The target is a MalT-like TPR region domain-containing protein from Hyphomonadaceae.

Target sequence: MAQIAMIEGRYEEAETYLLGALANVGIYYRPRGFDHLSYIADLAENRALADDFEGAQAYLDQAQTVIDQFHGEEGVWHPKLVMAEALLVAKRDGAEAGEAYLRESGMTSQIVSRSLIGSFGWERLGTLGVNTAAL

Starting minibinder: SDEAALDAYVEKVMANEDYGFKEAKYRVLSFIVKEGLTISDAGLKKAFRRLAKHYGMEDNEEVQALLN

Modelled complex:
């Protein structure tokens, strides 16, 4: 639902779906897990696709707050957050900057292909000129 | 070894009754990258097949497409 709206450029509709999904998962009373971070990552990606770079950064900052509060000492490497930030960097600062971010992040084509995570985002980065095949 | 470390972590993740397949997958990936493990494509595939079996996702069409 939200991914289709994002592909078709209906970013406000996508955000409405994502916020509704977040509200309805019933996770408000439990430690915030990787699924919660996944929705925030989708929200950040959606904002970046809409060229709202400040809005995208705000969602990424929100995700970092969750990580700091609930995952502090161990930290979190979250592939969808990495993809969302890579998209933001690639659109704002250019494809070479996005590629550099991905290399530093530890994201690889192996992880994408074997994880069921981020294939649309990976393809999107390639369309922007990020050399994903080399990662 | 990196494979032994991964195997142990996969067992730890599967023992947590609050996780589902998606959460477990994310946590395994996070562990691999944060610990700097070098895991072969076959090793990663094996780990995710173990998770799929544990969570009853073996017959899920999308899972099968990505693991084969």
């Amino acid at each position: 639902m939200a991914q289709i709206a994002m592909i078709e450029g209906r970013y406000e509709e996508a955000e409405t779906y994502l916020l509704g999904a977040l509200a309805n998962v019933g996770i408000y009373y439990r430690p915030r897990g990787f699924d919660h971070l996944s929705y925030i990552a989708d929200l950040a990606e959606n904002r970046a696709l809409a060229d709202d770079f400040e809005g995208a950064q705000a969602y990424l900052d929100q995700a970092q707050t969750v990580i700091d509060q609930f995952h502090g000492e161990e930290g979190v490497w979250h592939p969808k957050l990495v993809m969302a930030e890579a998209l933001l960097v690639a659109k704002r600062d250019g494809a070479e900057a996005g590629e550099a971010y991905l290399r530093e992040s530890g994201m690889t084509s192996q992880i994408v292909s074997r994880s069921l995570i981020g294939s649309f985002g990976w393809e999107r980065l390639g369309t922007l000129g990020v050399n994903t095949a080399a990662l | 070894s990196d494979e032994a470390a991964l195997d142990a972590y996969v067992e730890k993740v599967m023992a947590n009754e609050d996780y589902g397949f998606k959460e477990a997958k994310y946590r395994v990936l996070s562990f691999i990258v944060k610990e700097g493990l070098t895991i072969s494509d076959a090793g990663l595939k094996k780990a995710f097949r173990r998770l799929a079996k544990h969570y009853g996702m073996e017959d899920n069409e999308e899972v099968q497409a990505l693991l084969n």

All structures and binding outcomes here are predicted, not measured.

## Mutant 1

In binder helix 3, Asp41 forms a salt bridge with target Arg114. What does Asp41Ser do?

It is predicted to be deleterious, so the starting design remains the template, the best design so far. Ser41 hydrogen-bonds to Arg114 and touches target Gln110, which probably cannot make up for the lost charge pair.

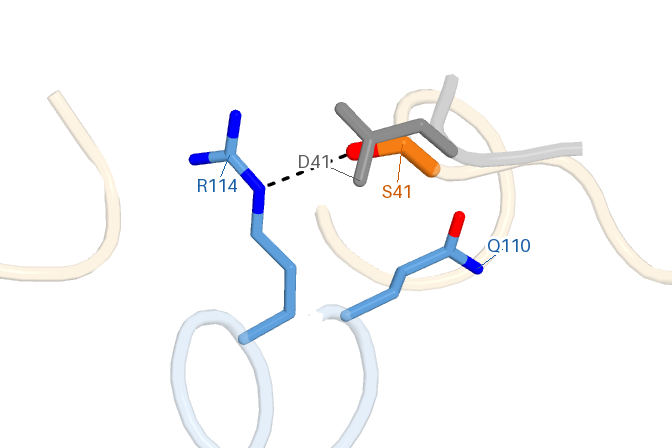
Asp41Ser, with the old side chain gray, the new one orange, and target residues Gln110 and Arg114 blue. Throughout, dashed lines are the polar contacts of just the one model drawn; the text goes by what most predictions agree on, which may be fewer bonds.

## Mutant 2

Arg27, in binder helix 2, rests against target Phe34. How does Arg27Leu fare?

It comes out ahead in the prediction and becomes the template. Leu27 keeps the Phe34 contact, and binder Tyr19 now reaches target Pro31 and Arg32. Removing a positive charge near Arg32 may be what helps.

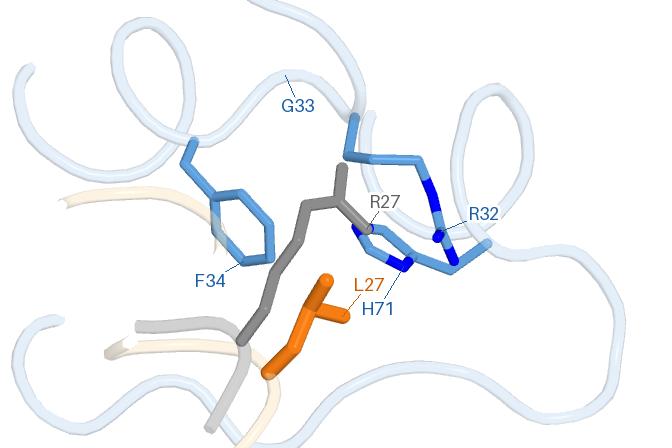
Arg27Leu beside target Arg32, Gly33 and Phe34.

## Mutant 3

Binder Lys25, in helix 2, lies against target Ser115 and hydrogen-bonds to its backbone. What follows from Lys25Ile?

The mutant is a far poorer predicted binder. Ile25 only grazes target Arg114, Ser115 and Leu116. The likely problem is that isoleucine has neither lysine's reach nor its hydrogen-bonding amine.

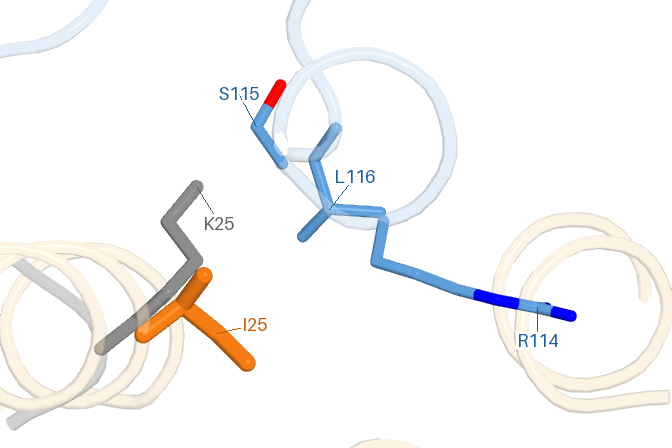
Lys25Ile with target Arg114, Ser115 and Leu116.

## Mutant 4

The binder's loop residue Tyr19 touches target Pro31 and hydrogen-bonds to Arg32, while Tyr26 in helix 2 meets target Phe34, His78 and Pro79. What happens with Tyr19Phe and Tyr26Leu?

The pair scores far below the template. Phe19 has no lasting target contact, whereas Leu26 keeps the same neighbors. Losing the hydroxyl at 19 or the ring at 26 could each be responsible.

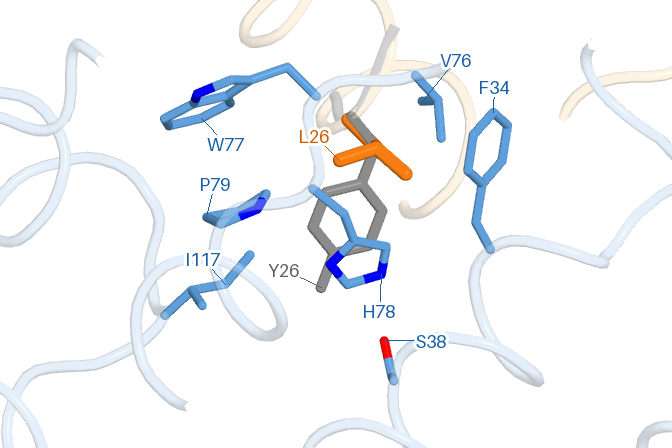
Tyr26Leu among target Phe34, His78 and Pro79.

## Mutant 5

Leu44, in binder helix 3, nestles against target Gln110 and Arg114. What is the effect of Leu44Gly?

It is predicted to be strongly deleterious, and the binder can no longer be placed reliably. Glycine probably leaves a gap in the packing and may loosen the helix.

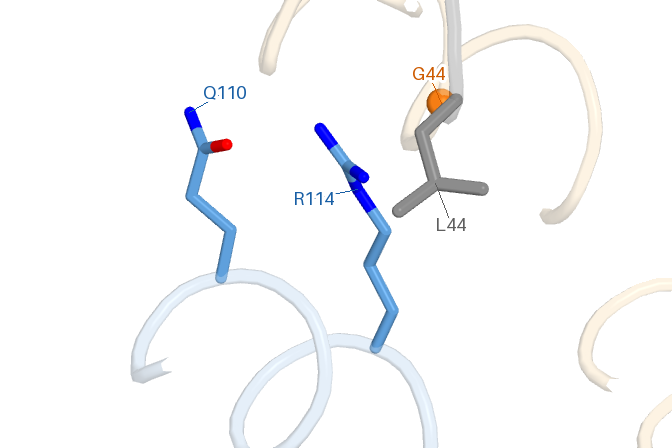
Leu44Gly next to target Gln110 and Arg114.

## Mutant 6

Binder Tyr19 contacts target Pro31 and Arg32. Lys34, in binder helix 2, touches target Trp77 and hydrogen-bonds to the backbone of Glu74 and Gly75. How do Tyr19Asn and Lys34His perform together?

They come out far behind in the prediction. Asn19 retains only a hydrogen bond to Arg32, and His34 trades the backbone bonds for contact with target Val76. Histidine may be too short, though neither replacement can be blamed alone.

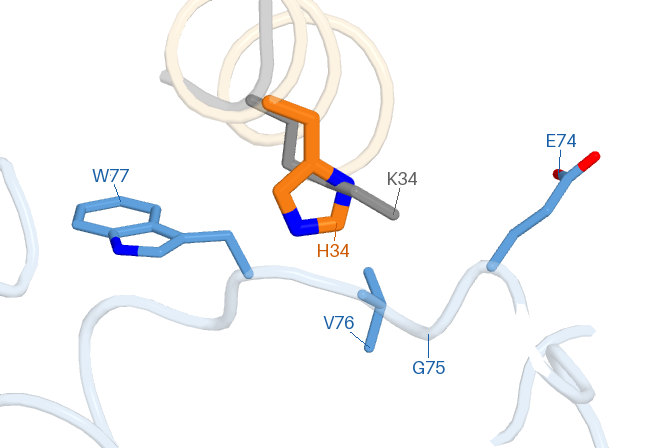
Lys34His by target Glu74, Gly75, Val76 and Trp77.

## Mutant 7

Salt bridges join binder Lys22, in helix 2, to target Asp35, and binder Asp41 to target Arg114. What comes of Lys22Ala with Asp41Ser?

This mutant scores far below the template, and its position on the target is uncertain. Asp41Ser alone cost less on the earlier template, so removing both charge pairs may compound the loss.

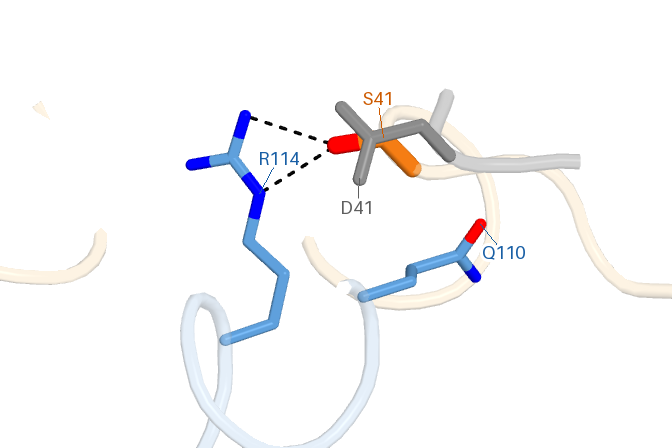
Asp41Ser near target Gln110 and Arg114.

## Mutant 8

Glu23, in binder helix 2, pairs with target Arg30 and touches Pro31 and Phe34. What does the charge reversal Glu23Arg bring?

The result is a much poorer predicted binder. Arg23 forms a salt bridge with target Asp35, but binder Lys22 loses its own, and binder Tyr19 lets go of target Arg32. A positive charge probably sits badly near the target's Arg30 and Arg32.

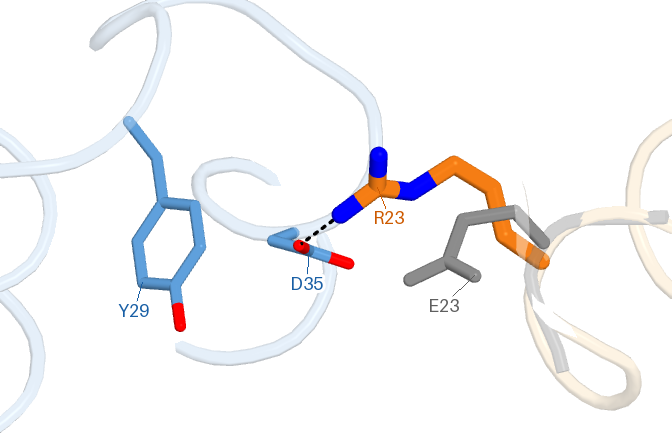
Glu23Arg with target Tyr29 and Asp35, the old binder overlaid on the new pose.

## Mutant 9

Binder Tyr19 sits against target Pro31 and Arg32, and binder Val33, in helix 2, against target Trp77. Where do Tyr19Gln and Val33Met leave the design?

It comes out behind in the prediction. Gln19 keeps a hydrogen bond to Arg32 but loses the ring's packing, while Met33 spreads onto target Pro79, Val82, Gly106, Met107 and Ile111. That wider contact may be unhelpful, or outweighed by the loss at 19.

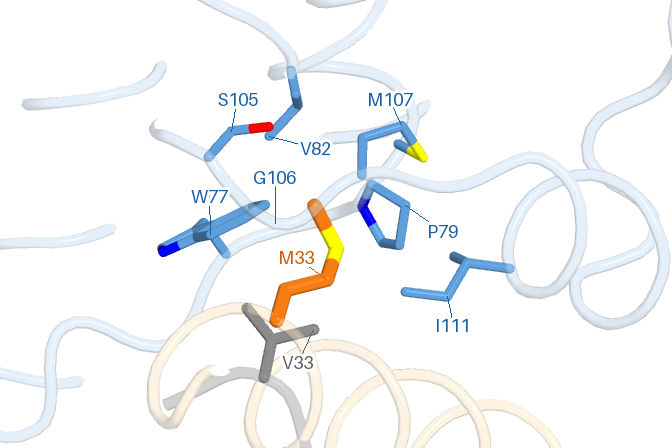
Val33Met amid target Trp77, Pro79, Val82, Met107 and Ile111.

## Mutant 10

Binder Lys22 pairs with target Asp35, and binder Val33 touches target Trp77. What do Lys22Glu and Val33Lys do together?

They are predicted to be beneficial, and both enter the template. Lys33 stays on Trp77 and hydrogen-bonds to the backbone of target Gly106. Glu22 loses the salt bridge and merely brushes target Ile117. Binder Tyr26 gains target Ser38 and Ile117, while binder Tyr19 loses its contacts. The new backbone bond may contribute, but the replacements' effects cannot be separated.

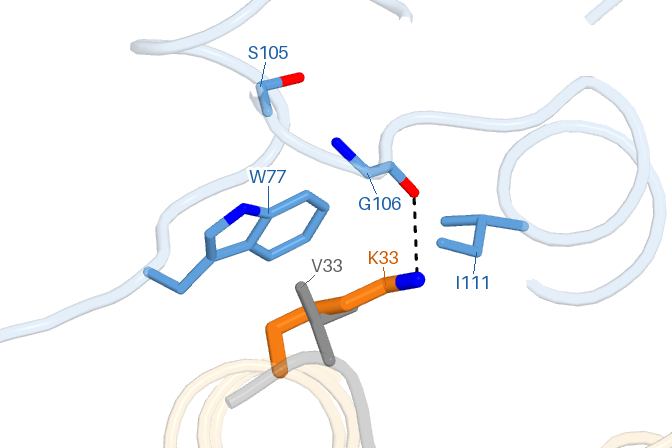
Val33Lys with target Trp77, Gly106 and Ile111.

## Mutant 11

Binder Tyr26 contacts target Phe34, Ser38, His78, Pro79 and Ile117, while binder Asp41 touches target Gln110 and pairs with Arg114. How does Tyr26Ser plus Asp41Ser compare?

It scores far below the template, with no dependable model of the complex. Small serines presumably replace neither the ring's packing nor the salt bridge, though each one's share is unknown.

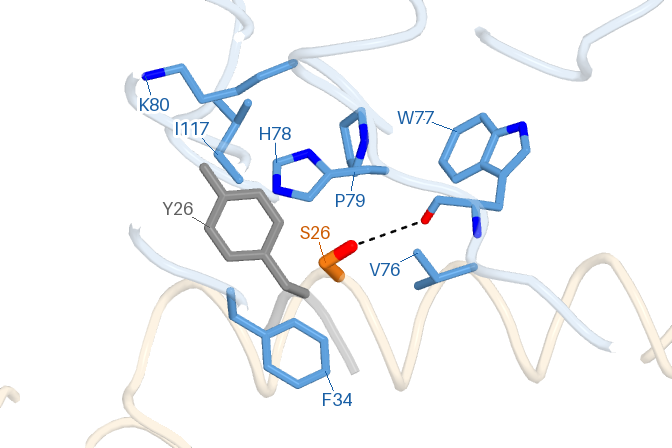
Tyr26Ser facing target Phe34, His78, Pro79 and Ile117.

## Mutant 12

Ala4, in binder helix 1, makes no consistent target contact, whereas binder Lys25 bonds to the backbone of target Ser115. What about Ala4Glu with Lys25Ala?

The combination is predicted to be highly deleterious and leaves the binding mode unresolved. Losing the Ser115 bond is a plausible cause, as with Lys25Ile, but Glu4 could also matter.

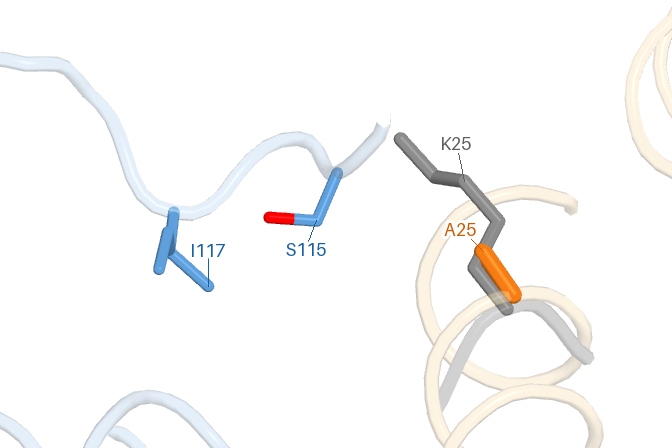
Lys25Ala beside target Ser115 and Ile117.

## Mutant 13

Binder Leu27 leans on target Phe34. How does the design respond to Leu27Glu?

The mutant is a better predicted binder and becomes the template. Glu27 still touches Phe34 and adds a salt bridge to target Arg32, while binder Lys34 gains one to target Glu74. The progression from arginine through leucine to glutamate suggests that this position rewards a charge complementary to Arg32.

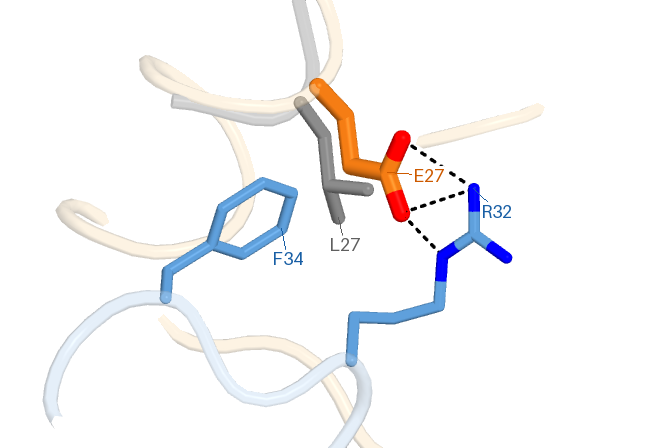
Leu27Glu with target Arg32 and Phe34.

## Mutant 14

Binder Leu44 now lies against target Ile111 and Arg114. What does Leu44Gln change?

It comes out far behind in the prediction. Gln44 hydrogen-bonds to target Gln110 and stays on Arg114 but leaves Ile111, and binder Phe48 loses contact with Arg114. Together with Leu44Gly, this suggests a need for hydrophobic bulk that a hydrogen bond cannot meet.

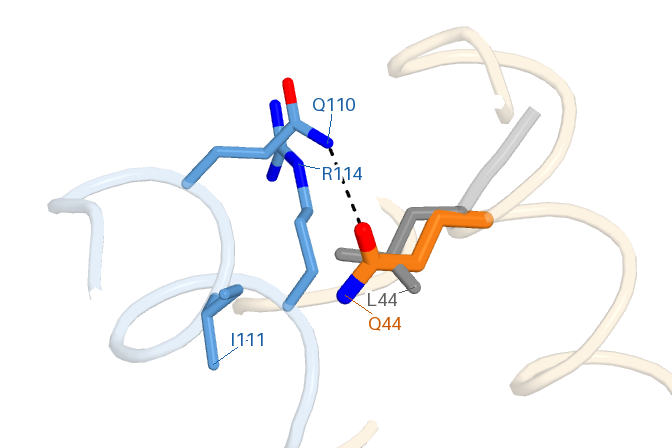
Leu44Gln near target Gln110, Ile111 and Arg114.

## Mutant 15

The ring of binder Tyr26 sits among target Phe34, His78, Pro79 and Ile117. How does Tyr26His fare?

It is predicted to be roughly neutral, and the template keeps tyrosine. His26 touches the same residues, suggesting that a flat ring matters more than tyrosine's hydroxyl.

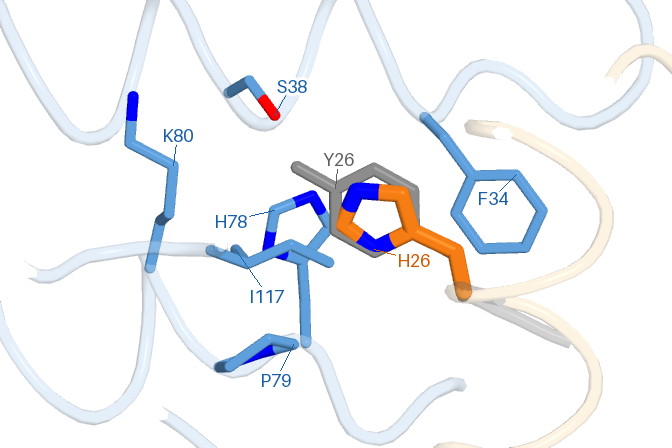
Tyr26His among target Phe34, His78, Pro79 and Ile117.

## Mutant 16

One helical turn from Tyr26 and its pocket, binder Ser30 touches target Trp77 and hydrogen-bonds to its backbone. What results from Tyr26Phe with Ser30Leu?

The mutant scores far below the template and has no trustworthy placement. Because phenylalanine keeps a ring, suspicion falls on Leu30, which is bulkier than serine and lacks its hydroxyl. Neither replacement is tested alone, however.

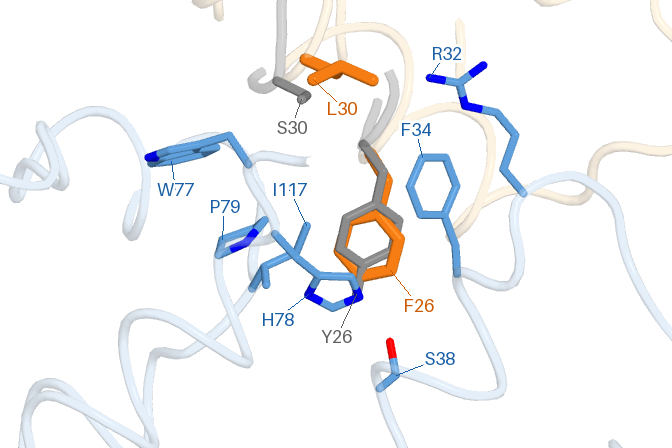
Tyr26Phe and Ser30Leu with target Phe34, Trp77, His78 and Pro79.

## Mutant 17

Binder Tyr26 still meets target Phe34, His78, Pro79 and Ile117. What happens with Tyr26Asp?

It gives a far poorer predicted binder whose docking is unclear. Aspartate probably fills too little of this largely nonpolar pocket, and its charge would be costly to bury.

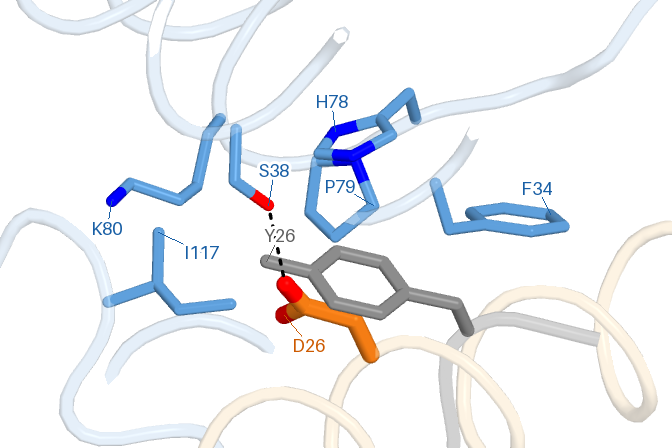
Tyr26Asp facing target Phe34, His78, Pro79 and Ile117.

## What the target wants

The best design overall is mutant 13, a far better predicted binder than the start, with a confidently modelled interface. It carries Lys22Glu, Arg27Glu (by way of leucine) and Val33Lys.

Final sequence: SDEAALDAYVEKVMANEDYGFEEAKYEVLSFIKKEGLTISDAGLKKAFRRLAKHYGMEDNEEVQALLN

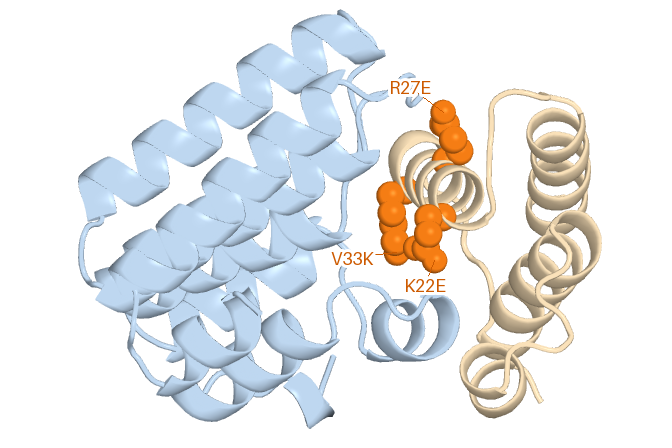
The final complex, with the target pale blue, the binder pale orange, and side chains that differ from the start as orange spheres.

The predictions favor an interface carried by binder helix 2 and supported by helix 3. For packing, they prefer a ring, tyrosine or histidine, at binder position 26 against target Phe34, His78, Pro79 and Ile117, and leucine at binder position 44 against target Ile111 and Arg114.

They also favor acidic side chains facing the target's arginines: binder Glu23, Glu27 and Asp41 pair with target Arg30, Arg32 and Arg114, respectively. Hydrogen bonds to the target's loop backbone complete the pattern, running from binder Lys25 to Ser115, Ser30 to Trp77, Lys33 to Gly106, and Lys34 to Glu74 and Gly75. The evidence for binder positions 22, 30, 33 and 34 comes only from paired replacements.

In the binder, the predictions argue against positive charge at 23 or 27, aspartate at 26, glycine or glutamine at 44, and giving up either the lysine at 25 or the acid at 41.